# Antibody variants against an NlpC/P60 domain-containing protein

The target is an NlpC/P60 domain-containing protein from Bacteroidota.

Target sequence: MDCSGFTQQVARLVGIVLPRDASQQIEKGTEIGFLAEAKVSDLAFFDNEEGRITHTGVLLGNDKIIHSSGKVRIDRIDQQGIFNQELQKYTHRLRVLKNIVG

Starting antibody Fv, with its heavy (H:) and light (L:) chains each numbered sequentially: VH: QVELVQSGAEVKKPGESLKISCKGSGYEFEFSYMGWVRQAPGKGLEWMGEILALFSKTEYSPSFQGQVTISADKSISTAYLQWSSLKASDTAMYYCARVESFIWAILYWGQGTLVTVSS VL: DIALTQPASVSGSPGQSITISCTGTSSNIGGGNYVSWYQQHPGKAPKLMIYEDSERPSGVSNRFSGSKSGNTASLTISGLQAEDEADYYCSSGDSSGRIIVFGGGTKLTVL

Co-folded model of the target and the binder:
Amino acid sequence: MDCSGFTQQVARLVGIVLPRDASQQIEKGTEIGFLAEAKVSDLAFFDNEEGRITHTGVLLGNDKIIHSSGKVRIDRIDQQGIFNQELQKYTHRLRVLKNIVG
Amino acid sequence: QVELVQSGAEVKKPGESLKISCKGSGYEFEFSYMGWVRQAPGKGLEWMGEILALFSKTEYSPSFQGQVTISADKSISTAYLQWSSLKASDTAMYYCARVESFIWAILYWGQGTLVTVSS
Amino acid sequence: DIALTQPASVSGSPGQSITISCTGTSSNIGGGNYVSWYQQHPGKAPKLMIYEDSERPSGVSNRFSGSKSGNTASLTISGLQAEDEADYYCSSGDSSGRIIVFGGGTKLTVL
Repeated sequence: MDCSGFTQQVARLVGIVLPRDASQQIEKGTEIGFLAEAKVSDLAFFDNEEGRITHTGVLLGNDKIIHSSGKVRIDRIDQQGIFNQELQKYTHRLRVLKNIVG
Repeated sequence: QVELVQSGAEVKKPGESLKISCKGSGYEFEFSYMGWVRQAPGKGLEWMGEILALFSKTEYSPSFQGQVTISADKSISTAYLQWSSLKASDTAMYYCARVESFIWAILYWGQGTLVTVSS
Repeated sequence: DIALTQPASVSGSPGQSITISCTGTSSNIGGGNYVSWYQQHPGKAPKLMIYEDSERPSGVSNRFSGSKSGNTASLTISGLQAEDEADYYCSSGDSSGRIIVFGGGTKLTVL
């Protein structure tokens, strides 16, 4: 299951219908300015160097995100993006946070 | 620092069951994949599969699907490799492996558990 | 599913440089999958020497370097020393990206 398919299925569990692609999913919900204000179940969207949305995941808490990129992963997230602590680098750049539940 | 400590060597007979363990420390065990690697005597390394402990989500190499069971107990930060009925061909060294799946790399290895299966 | 191809053995004299190859396909190494290298001395667990094609973990000598071109990754050991005598394995993701595959291993002998 890819990243946007994963978020689509999680949203269905709480009664929300999301589009299939991450670039369309980002158009839903209400934008959250800071990660510190985000809640469990909020979505995070990530872009490439060209500004296109290429990845998405579901926030689990203050500093964790669950996302699927070929495999389900749980990683640290901060305002810059998903941080791989073992490799000491960011793997995905945070573009926007969205509340879809309300 | 990350440390992976495996259970001790085992001498078994064909048909017996076995469960070996690997305790991980120095990292958030439940949020990371723990894998298993087999090395038959005098042979190379073989990837067996892995588990994400938080959800007990396993991924097996096709060669090992249905041959072993990978499990974990996140409350004690321990992963397991289990056989229901050992064969002589299961004689090997077994390593647990702390995997960074983004780059398909094994960052940390356990010390190994030698399993000998003979009549 | 298909093991990566390594030479069965290589040898060199102290002070020389040697290179060990690891060849996959266009759907794994050639498709951009990262390569790692492991050193294994007899009776010991493997040790990570190179990850992400060319990165060295802390504590690994700069005599070890990695590179990748096309379907082939290479481990180069410069200033060869007796303690470099070991088995060397490469690894990468398989064509699906879901599992790890290893090379068959290369025995390095220091003469």

All structures here are predicted, and each outcome comes from comparing modelled interfaces, not from measurement.

## CDR-H2, CDR-H3 and CDR-L3

Trial 1 combines H:Leu52Ile with H:Glu100Leu. H:Leu52, in CDR-H2, rests against target Val72. H:Glu100, in CDR-H3, forms a salt bridge with target Arg73, hydrogen-bonds to target Asn84 and lies against target Leu87. The variant ranks far lower than the starting design, and its position on the target is uncertain. Leucine can make neither of the glutamate's polar interactions, which is a likely cause, although the two replacements are not tested apart.

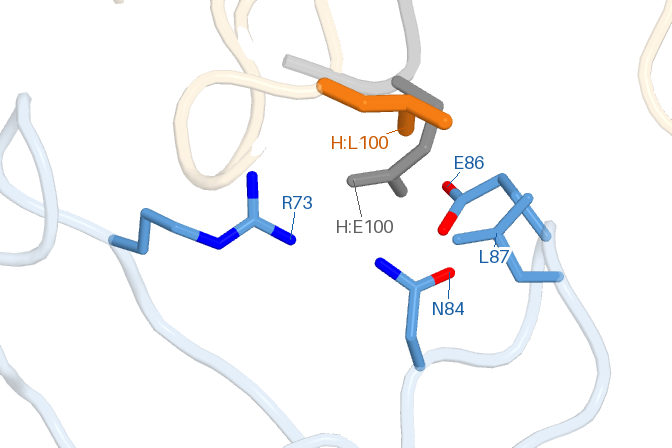
H:Glu100Leu, with the old side chain in gray, the new one in orange, and target Arg73, Asn84, Glu86 and Leu87 in blue. These views use one predicted model apiece and draw its polar contacts as dashes; a bond that most other predictions lack is treated as absent in the text.

Trial 2 makes L:Arg98Trp in CDR-L3, where the arginine only grazes target Gly70 and Lys71. The replacement is predicted to be severely damaging. No reliable binding geometry emerges, and such light contacts do not explain so large a loss. The rigid indole ring may simply be too bulky here.

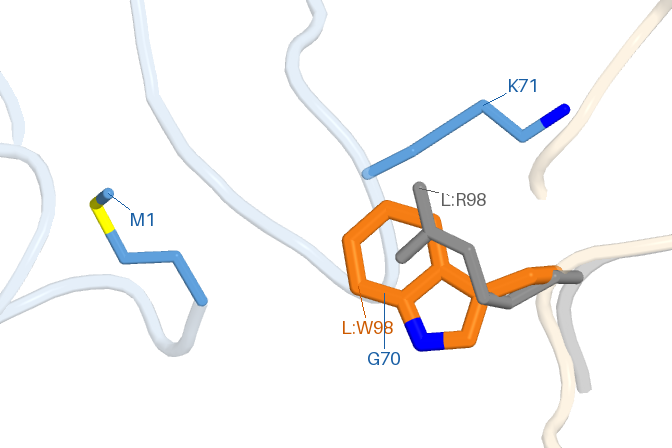
L:Arg98Trp beside target Met1, Gly70 and Lys71.

In trial 3, H:Phe102Gln replaces a CDR-H3 ring that leans on target Thr91. This variant is predicted to bind more tightly and becomes the best design so far. The glutamine lies along target Arg73 and hydrogen-bonds to target Asn84, while H:Tyr33 loses its packing against target Val72. An amide can pair with polar groups as a phenyl ring cannot, which probably suits this patch.

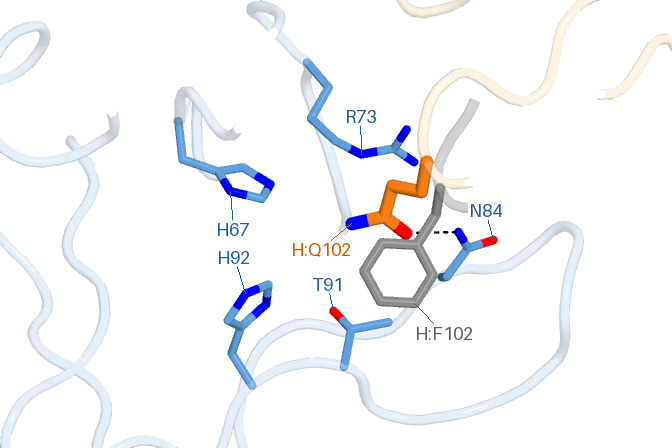
H:Phe102Gln among target residues including Arg73, Asn84 and Thr91.

## Around CDR-H1 and CDR-L2

Trial 4 introduces H:Glu28Tyr in CDR-H1, where the glutamate forms a salt bridge with target Lys64. The change is predicted to diminish binding sharply, and the antibody cannot be placed with confidence. A neutral ring offers the lysine no opposite charge, so the lost pairing is a plausible reason, perhaps together with the added bulk.

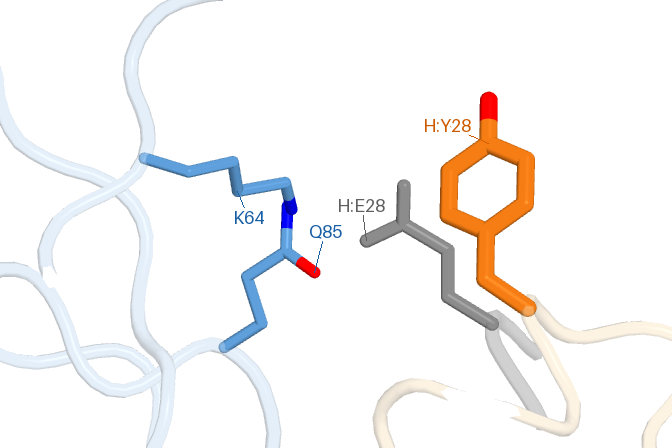
H:Glu28Tyr overlaid on the earlier design's pose, with target Lys64 and Gln85.

Trial 5 tests L:Glu52Val in CDR-L2, at a glutamate whose charge pairs with target Lys89. The variant is predicted to bind more weakly than the best design so far. Valine makes only a glancing contact with target Leu87, and the salt bridge is gone. A short hydrophobic side chain apparently gains too little to make up for it.

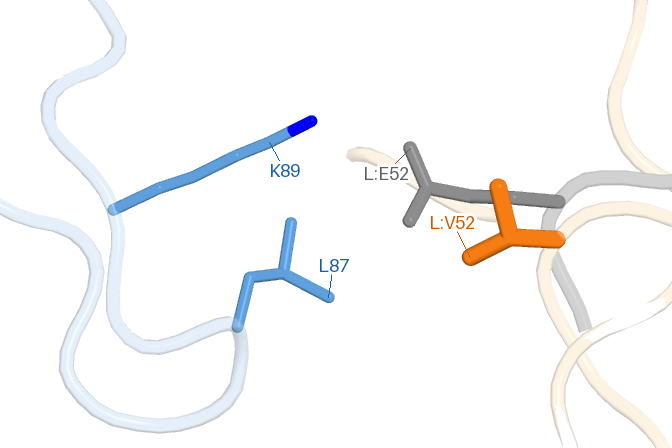
L:Glu52Val near target Leu87 and Lys89.

In trial 6, H:Phe31Gly changes a CDR-H1 residue that sits against target Lys64 and Ile74. The result ranks much lower, with no dependable model of the complex. Glycine has no side chain to cover the isoleucine or the hydrocarbon stem of the lysine, and its flexibility may also loosen the loop.

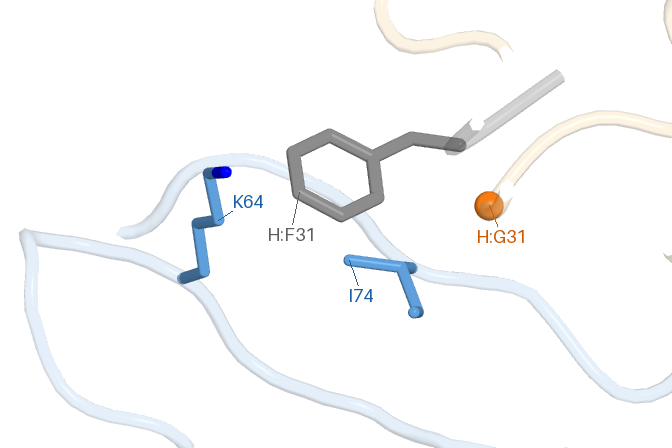
H:Phe31Gly facing target Lys64 and Ile74.

Trial 7 pairs H:Ile103Leu in CDR-H3 with L:Tyr51Asp in the light-chain framework. Both original residues contact target Leu87. Together the replacements are predicted to be highly damaging, and the binding geometry is unresolved. Putting a charge beside the target's leucine could be costly, as could reshaping its other hydrophobic neighbour, but this trial cannot separate the two.

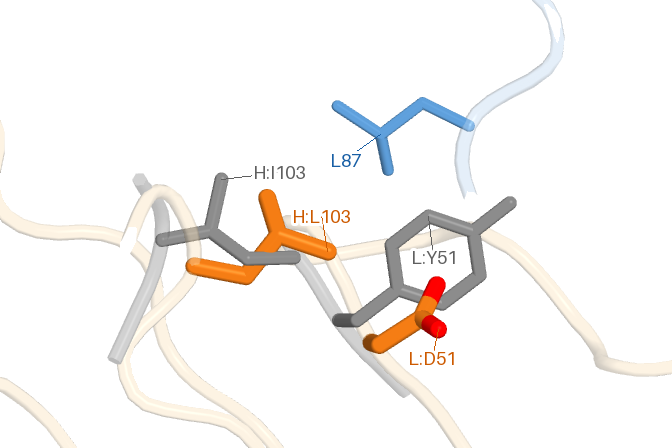
H:Ile103Leu and L:Tyr51Asp around target Leu87.

Trial 8 makes two CDR-H1 replacements, H:Phe31Leu and H:Tyr33Trp. The phenylalanine touches target Lys64 and Ile74, while the tyrosine lies against target Lys71 and hydrogen-bonds to the backbone of target Val72. The pair is predicted to be tolerated, ranking about level with the best design so far, and is not carried forward. Leucine retains the contact with target Ile74, tryptophan reproduces both of the tyrosine's interactions, and H:Glu59 gains a salt bridge with target Lys71. The essential chemistry seems to survive: a hydrophobic side chain at H:31 and a ring with a hydrogen-bond donor at H:33.

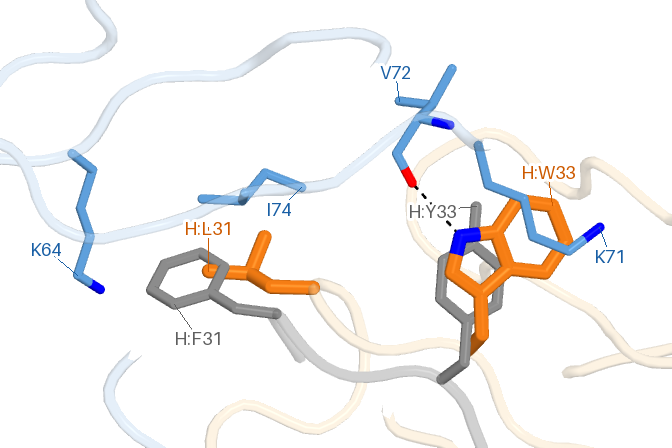
H:Tyr33Trp and H:Phe31Leu with target Lys64, Lys71, Val72 and Ile74.

## Target strands and the Glu86–Leu87 loop

Trial 9 combines H:Phe55Ile in CDR-H2 with H:Arg98Lys in CDR-H3. The phenylalanine rests on target Ile66, and the arginine lies against target Glu86 and forms a salt bridge with it. The variant is predicted to bind much more tightly, and both replacements are carried forward. Isoleucine only brushes target Ile66 and Val72, and lysine keeps the salt bridge. Elsewhere, H:Tyr33 and H:Leu52 gain packing against target Val72. The smaller side chains may let neighbouring residues settle onto that strand, though neither replacement can be credited alone.

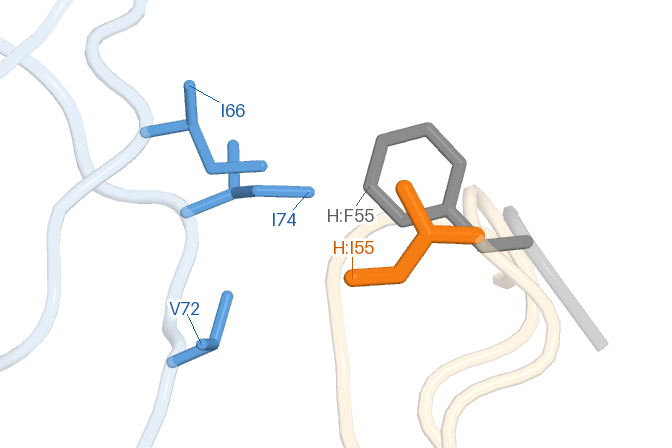
H:Phe55Ile next to target Ile66, Val72 and Ile74.

Trial 10 brings together H:Glu28Asp and L:Glu52Thr. The heavy-chain glutamate pairs with target Lys64, and the light-chain one pairs with target Lys89 while touching target Leu87. This combination ranks far lower than the best design so far. Aspartate preserves its salt bridge, but threonine has no consistent contact with the target. Losing the pairing with target Lys89 probably contributes, as in trial 5, and the shorter reach of aspartate may add to the cost.

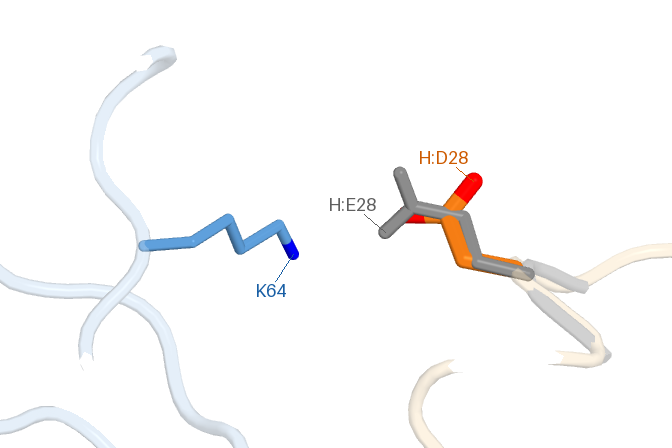
H:Glu28Asp opposite target Lys64.

Trial 11 tests H:Ile103Leu alone, where the isoleucine sits against target Leu87. The replacement is predicted to diminish binding. Leucine still touches target Leu87, but H:Glu100 and L:Tyr51 lose their packing against it. H:Ile55 and H:Ser101 gain contact with target Ile66 and Lys71, respectively. Isoleucine and leucine differ only in branching, so the fit around target Leu87 appears to depend on shape as well as hydrophobicity.

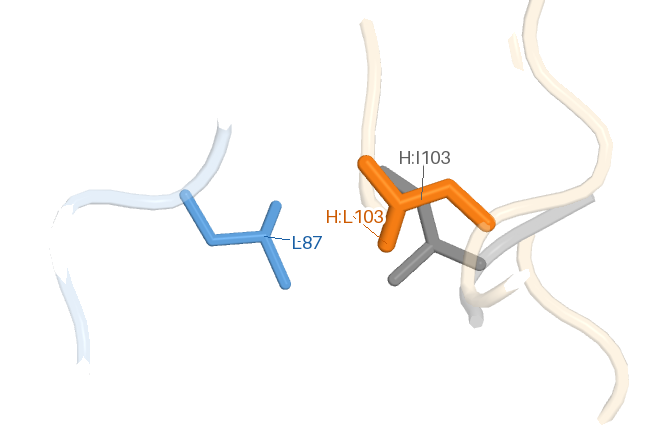
H:Ile103Leu beside target Leu87.

In trial 12, H:Glu30Gly in CDR-H1 accompanies H:Leu54Asp in CDR-H2. The glutamate just reaches target Ile74, and the leucine packs against the same residue. The variant is predicted to bind far more weakly and has no trustworthy placement on the target. Aspartate is a poor partner for a hydrophobic side chain because burying its charge means stripping away water. That may explain the drop, although the glycine could also unsettle CDR-H1.

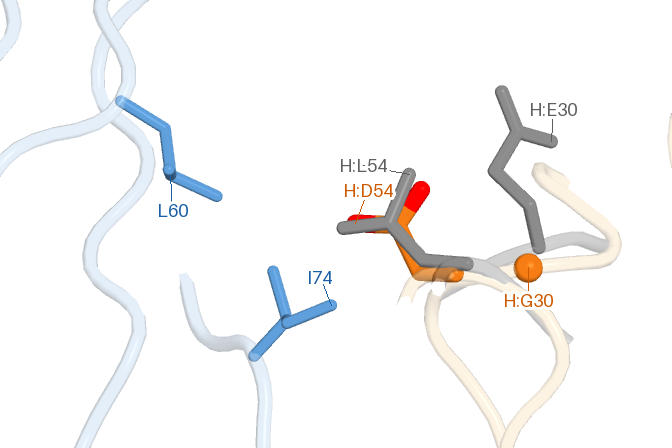
H:Leu54Asp and H:Glu30Gly overlaid on the earlier design's pose, with target Leu60 and Ile74.

Trial 13 makes H:Lys98Arg and L:Glu52Tyr. The lysine forms a salt bridge with target Glu86, while the glutamate forms one with target Lys89 and touches target Leu87. The pair is predicted to be strongly damaging, leaving the complex too uncertain to read contacts from. Arginine keeps the positive charge but reverses part of trial 9, and tyrosine removes the acidic partner of target Lys89. Either or both could be responsible.

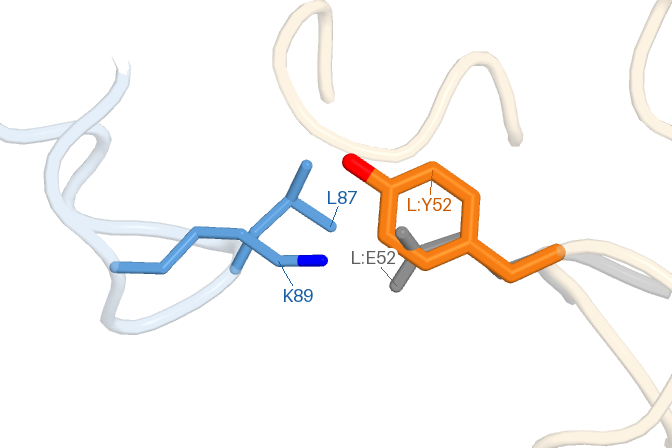
L:Glu52Tyr placed on the earlier design's pose, near target Leu87 and Lys89.

## Target Lys71 to Arg73 and surrounding contacts

Trial 14 couples H:Tyr33Ser with L:Glu52Trp. The tyrosine covers target Lys71 and Val72 and hydrogen-bonds to the latter's backbone. The glutamate contacts target Leu87 and pairs with target Lys89. The variant ranks far lower, and no convincing bound arrangement is found. Serine is probably too short to do the tyrosine's work, and tryptophan cannot form a salt bridge, so two separate parts of the interface may suffer at once.

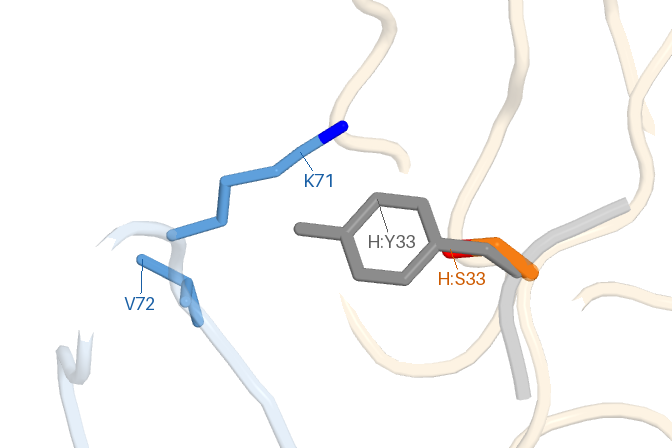
H:Tyr33Ser overlaid on the earlier design's pose, with target Lys71 and Val72.

Trial 15 combines H:Glu59Gln with H:Ile103Leu. The CDR-H2 glutamate has only a marginal contact with target Lys71, and the isoleucine rests against target Leu87. These replacements are predicted to diminish binding greatly, and the antibody's orientation is in doubt. H:Ile103Leu alone costs less in trial 11, which suggests that removing a negative charge near target Lys71 adds to the penalty. Charges can attract without close contact.

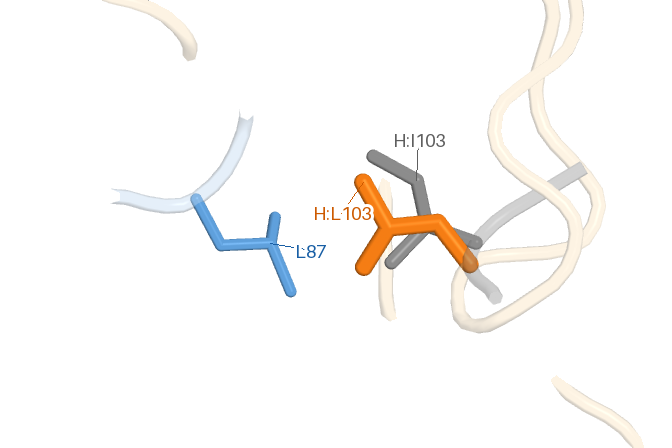
H:Ile103Leu shown with target Leu87.

Trial 16 introduces H:Lys57Leu in CDR-H2 and L:Arg98Ile in CDR-L3. The lysine lies against target Val72, and the arginine at this stage hydrogen-bonds through its backbone to target Lys71. The pair is predicted to be advantageous and joins the best design so far. Both interactions persist with the new residues, so the contacts alone do not explain the gain. Leucine may be a better match for the target's valine, and shedding positive charge may ease repulsion near target Lys71.

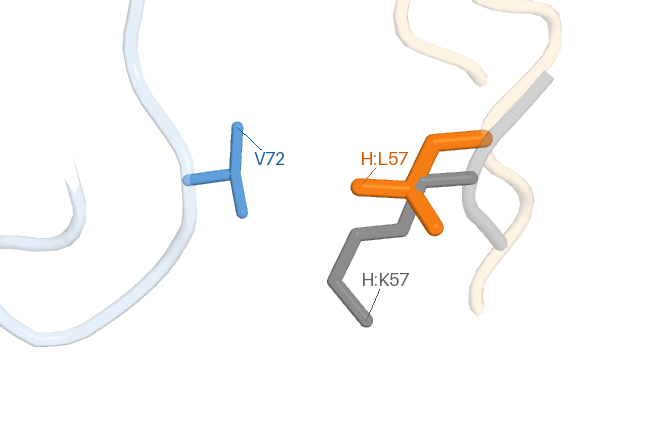
H:Lys57Leu next to target Val72.

In trial 17, H:Tyr33Glu comes with H:Gln102Tyr. H:Tyr33 leans on target Lys71 and bonds to the backbone of target Val72, while H:Gln102 contacts target Arg73 and hydrogen-bonds to target Asn84. The variant ranks lower than the best design so far. The new glutamate merely skims target Lys71, Val72 and Arg73. The new tyrosine lies against target Leu87 and Thr91, and H:Glu100 loses its packing against that leucine. The added ring contacts probably do not repay the hydrogen bonds lost at both positions.

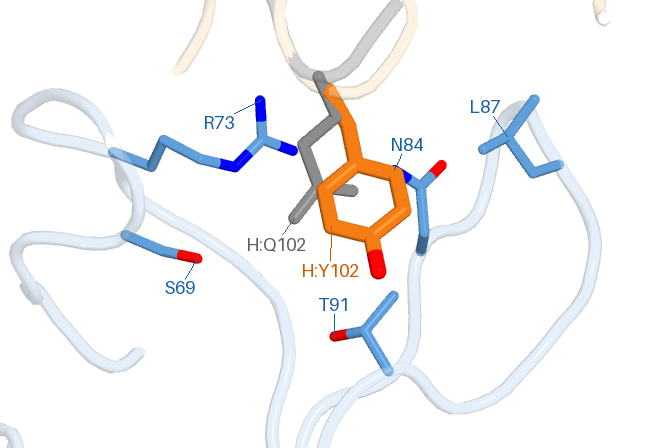
H:Gln102Tyr among target residues including Arg73, Asn84, Leu87 and Thr91.

Trial 18 tests H:Glu28Asp with H:Gln102Phe. The glutamate pairs with target Lys64, and the glutamine engages target Arg73 and Asn84. This variant is predicted to bind more weakly. Aspartate again holds the salt bridge, while phenylalanine touches target Arg73 and Thr91 without the hydrogen bond to target Asn84. The result agrees with the preference for glutamine in trial 3, though a contribution from the aspartate cannot be excluded.

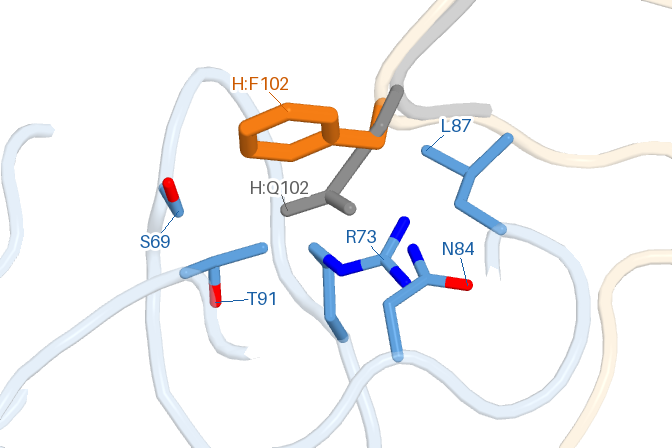
H:Gln102Phe with target residues including Arg73, Asn84 and Thr91.

## The whole interface

The best design overall is the one from trial 16. It carries H:Phe55Ile, H:Lys57Leu, H:Arg98Lys, H:Phe102Gln and L:Arg98Ile, ranks far higher than the starting design and has a confidently predicted interface.

Final sequence: VH: QVELVQSGAEVKKPGESLKISCKGSGYEFEFSYMGWVRQAPGKGLEWMGEILALISLTEYSPSFQGQVTISADKSISTAYLQWSSLKASDTAMYYCAKVESQIWAILYWGQGTLVTVSS VL: DIALTQPASVSGSPGQSITISCTGTSSNIGGGNYVSWYQQHPGKAPKLMIYEDSERPSGVSNRFSGSKSGNTASLTISGLQAEDEADYYCSSGDSSGIIIVFGGGTKLTVL

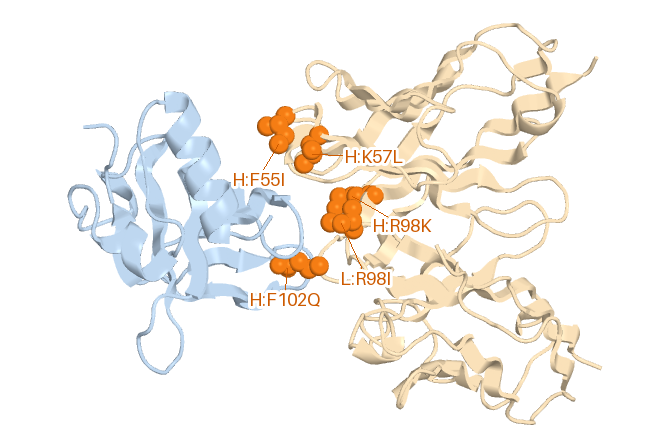
The whole final complex, with the target in pale blue, the antibody in pale orange and side chains that differ from the start as orange spheres.

The predictions favor a binder that meets the target's charges with opposite ones. H:Glu28, H:Glu50, H:Glu100 and L:Glu52 pair with target Lys64, Lys71, Arg73 and Lys89, respectively, and H:Lys98 pairs with target Glu86. Single replacements support the need for an acid at H:28 and L:52, whereas H:Glu50 is untested. At H:102, a polar amide that reaches target Asn84 is preferred to phenylalanine.

They also favor hydrophobic side chains over the target's hydrophobic residues: H:31, H:52 and H:54 on Ile74, H:57 on Val72, and isoleucine at H:103 on Leu87. H:33 appears best served by an aromatic residue that covers target Lys71 and hydrogen-bonds to the backbone of target Val72. The smaller side chains at H:55 and H:98, and the aliphatic ones at H:57 and L:98, are supported only as pairs.

The changes to avoid, according to these predictions, are removing the salt-bridging acids, stripping the side chain from H:31, placing tryptophan at L:98 and swapping isoleucine for leucine at H:103. Aspartate beside target Ile74 or Leu87 also looks unfavorable, though that inference rests on combined replacements.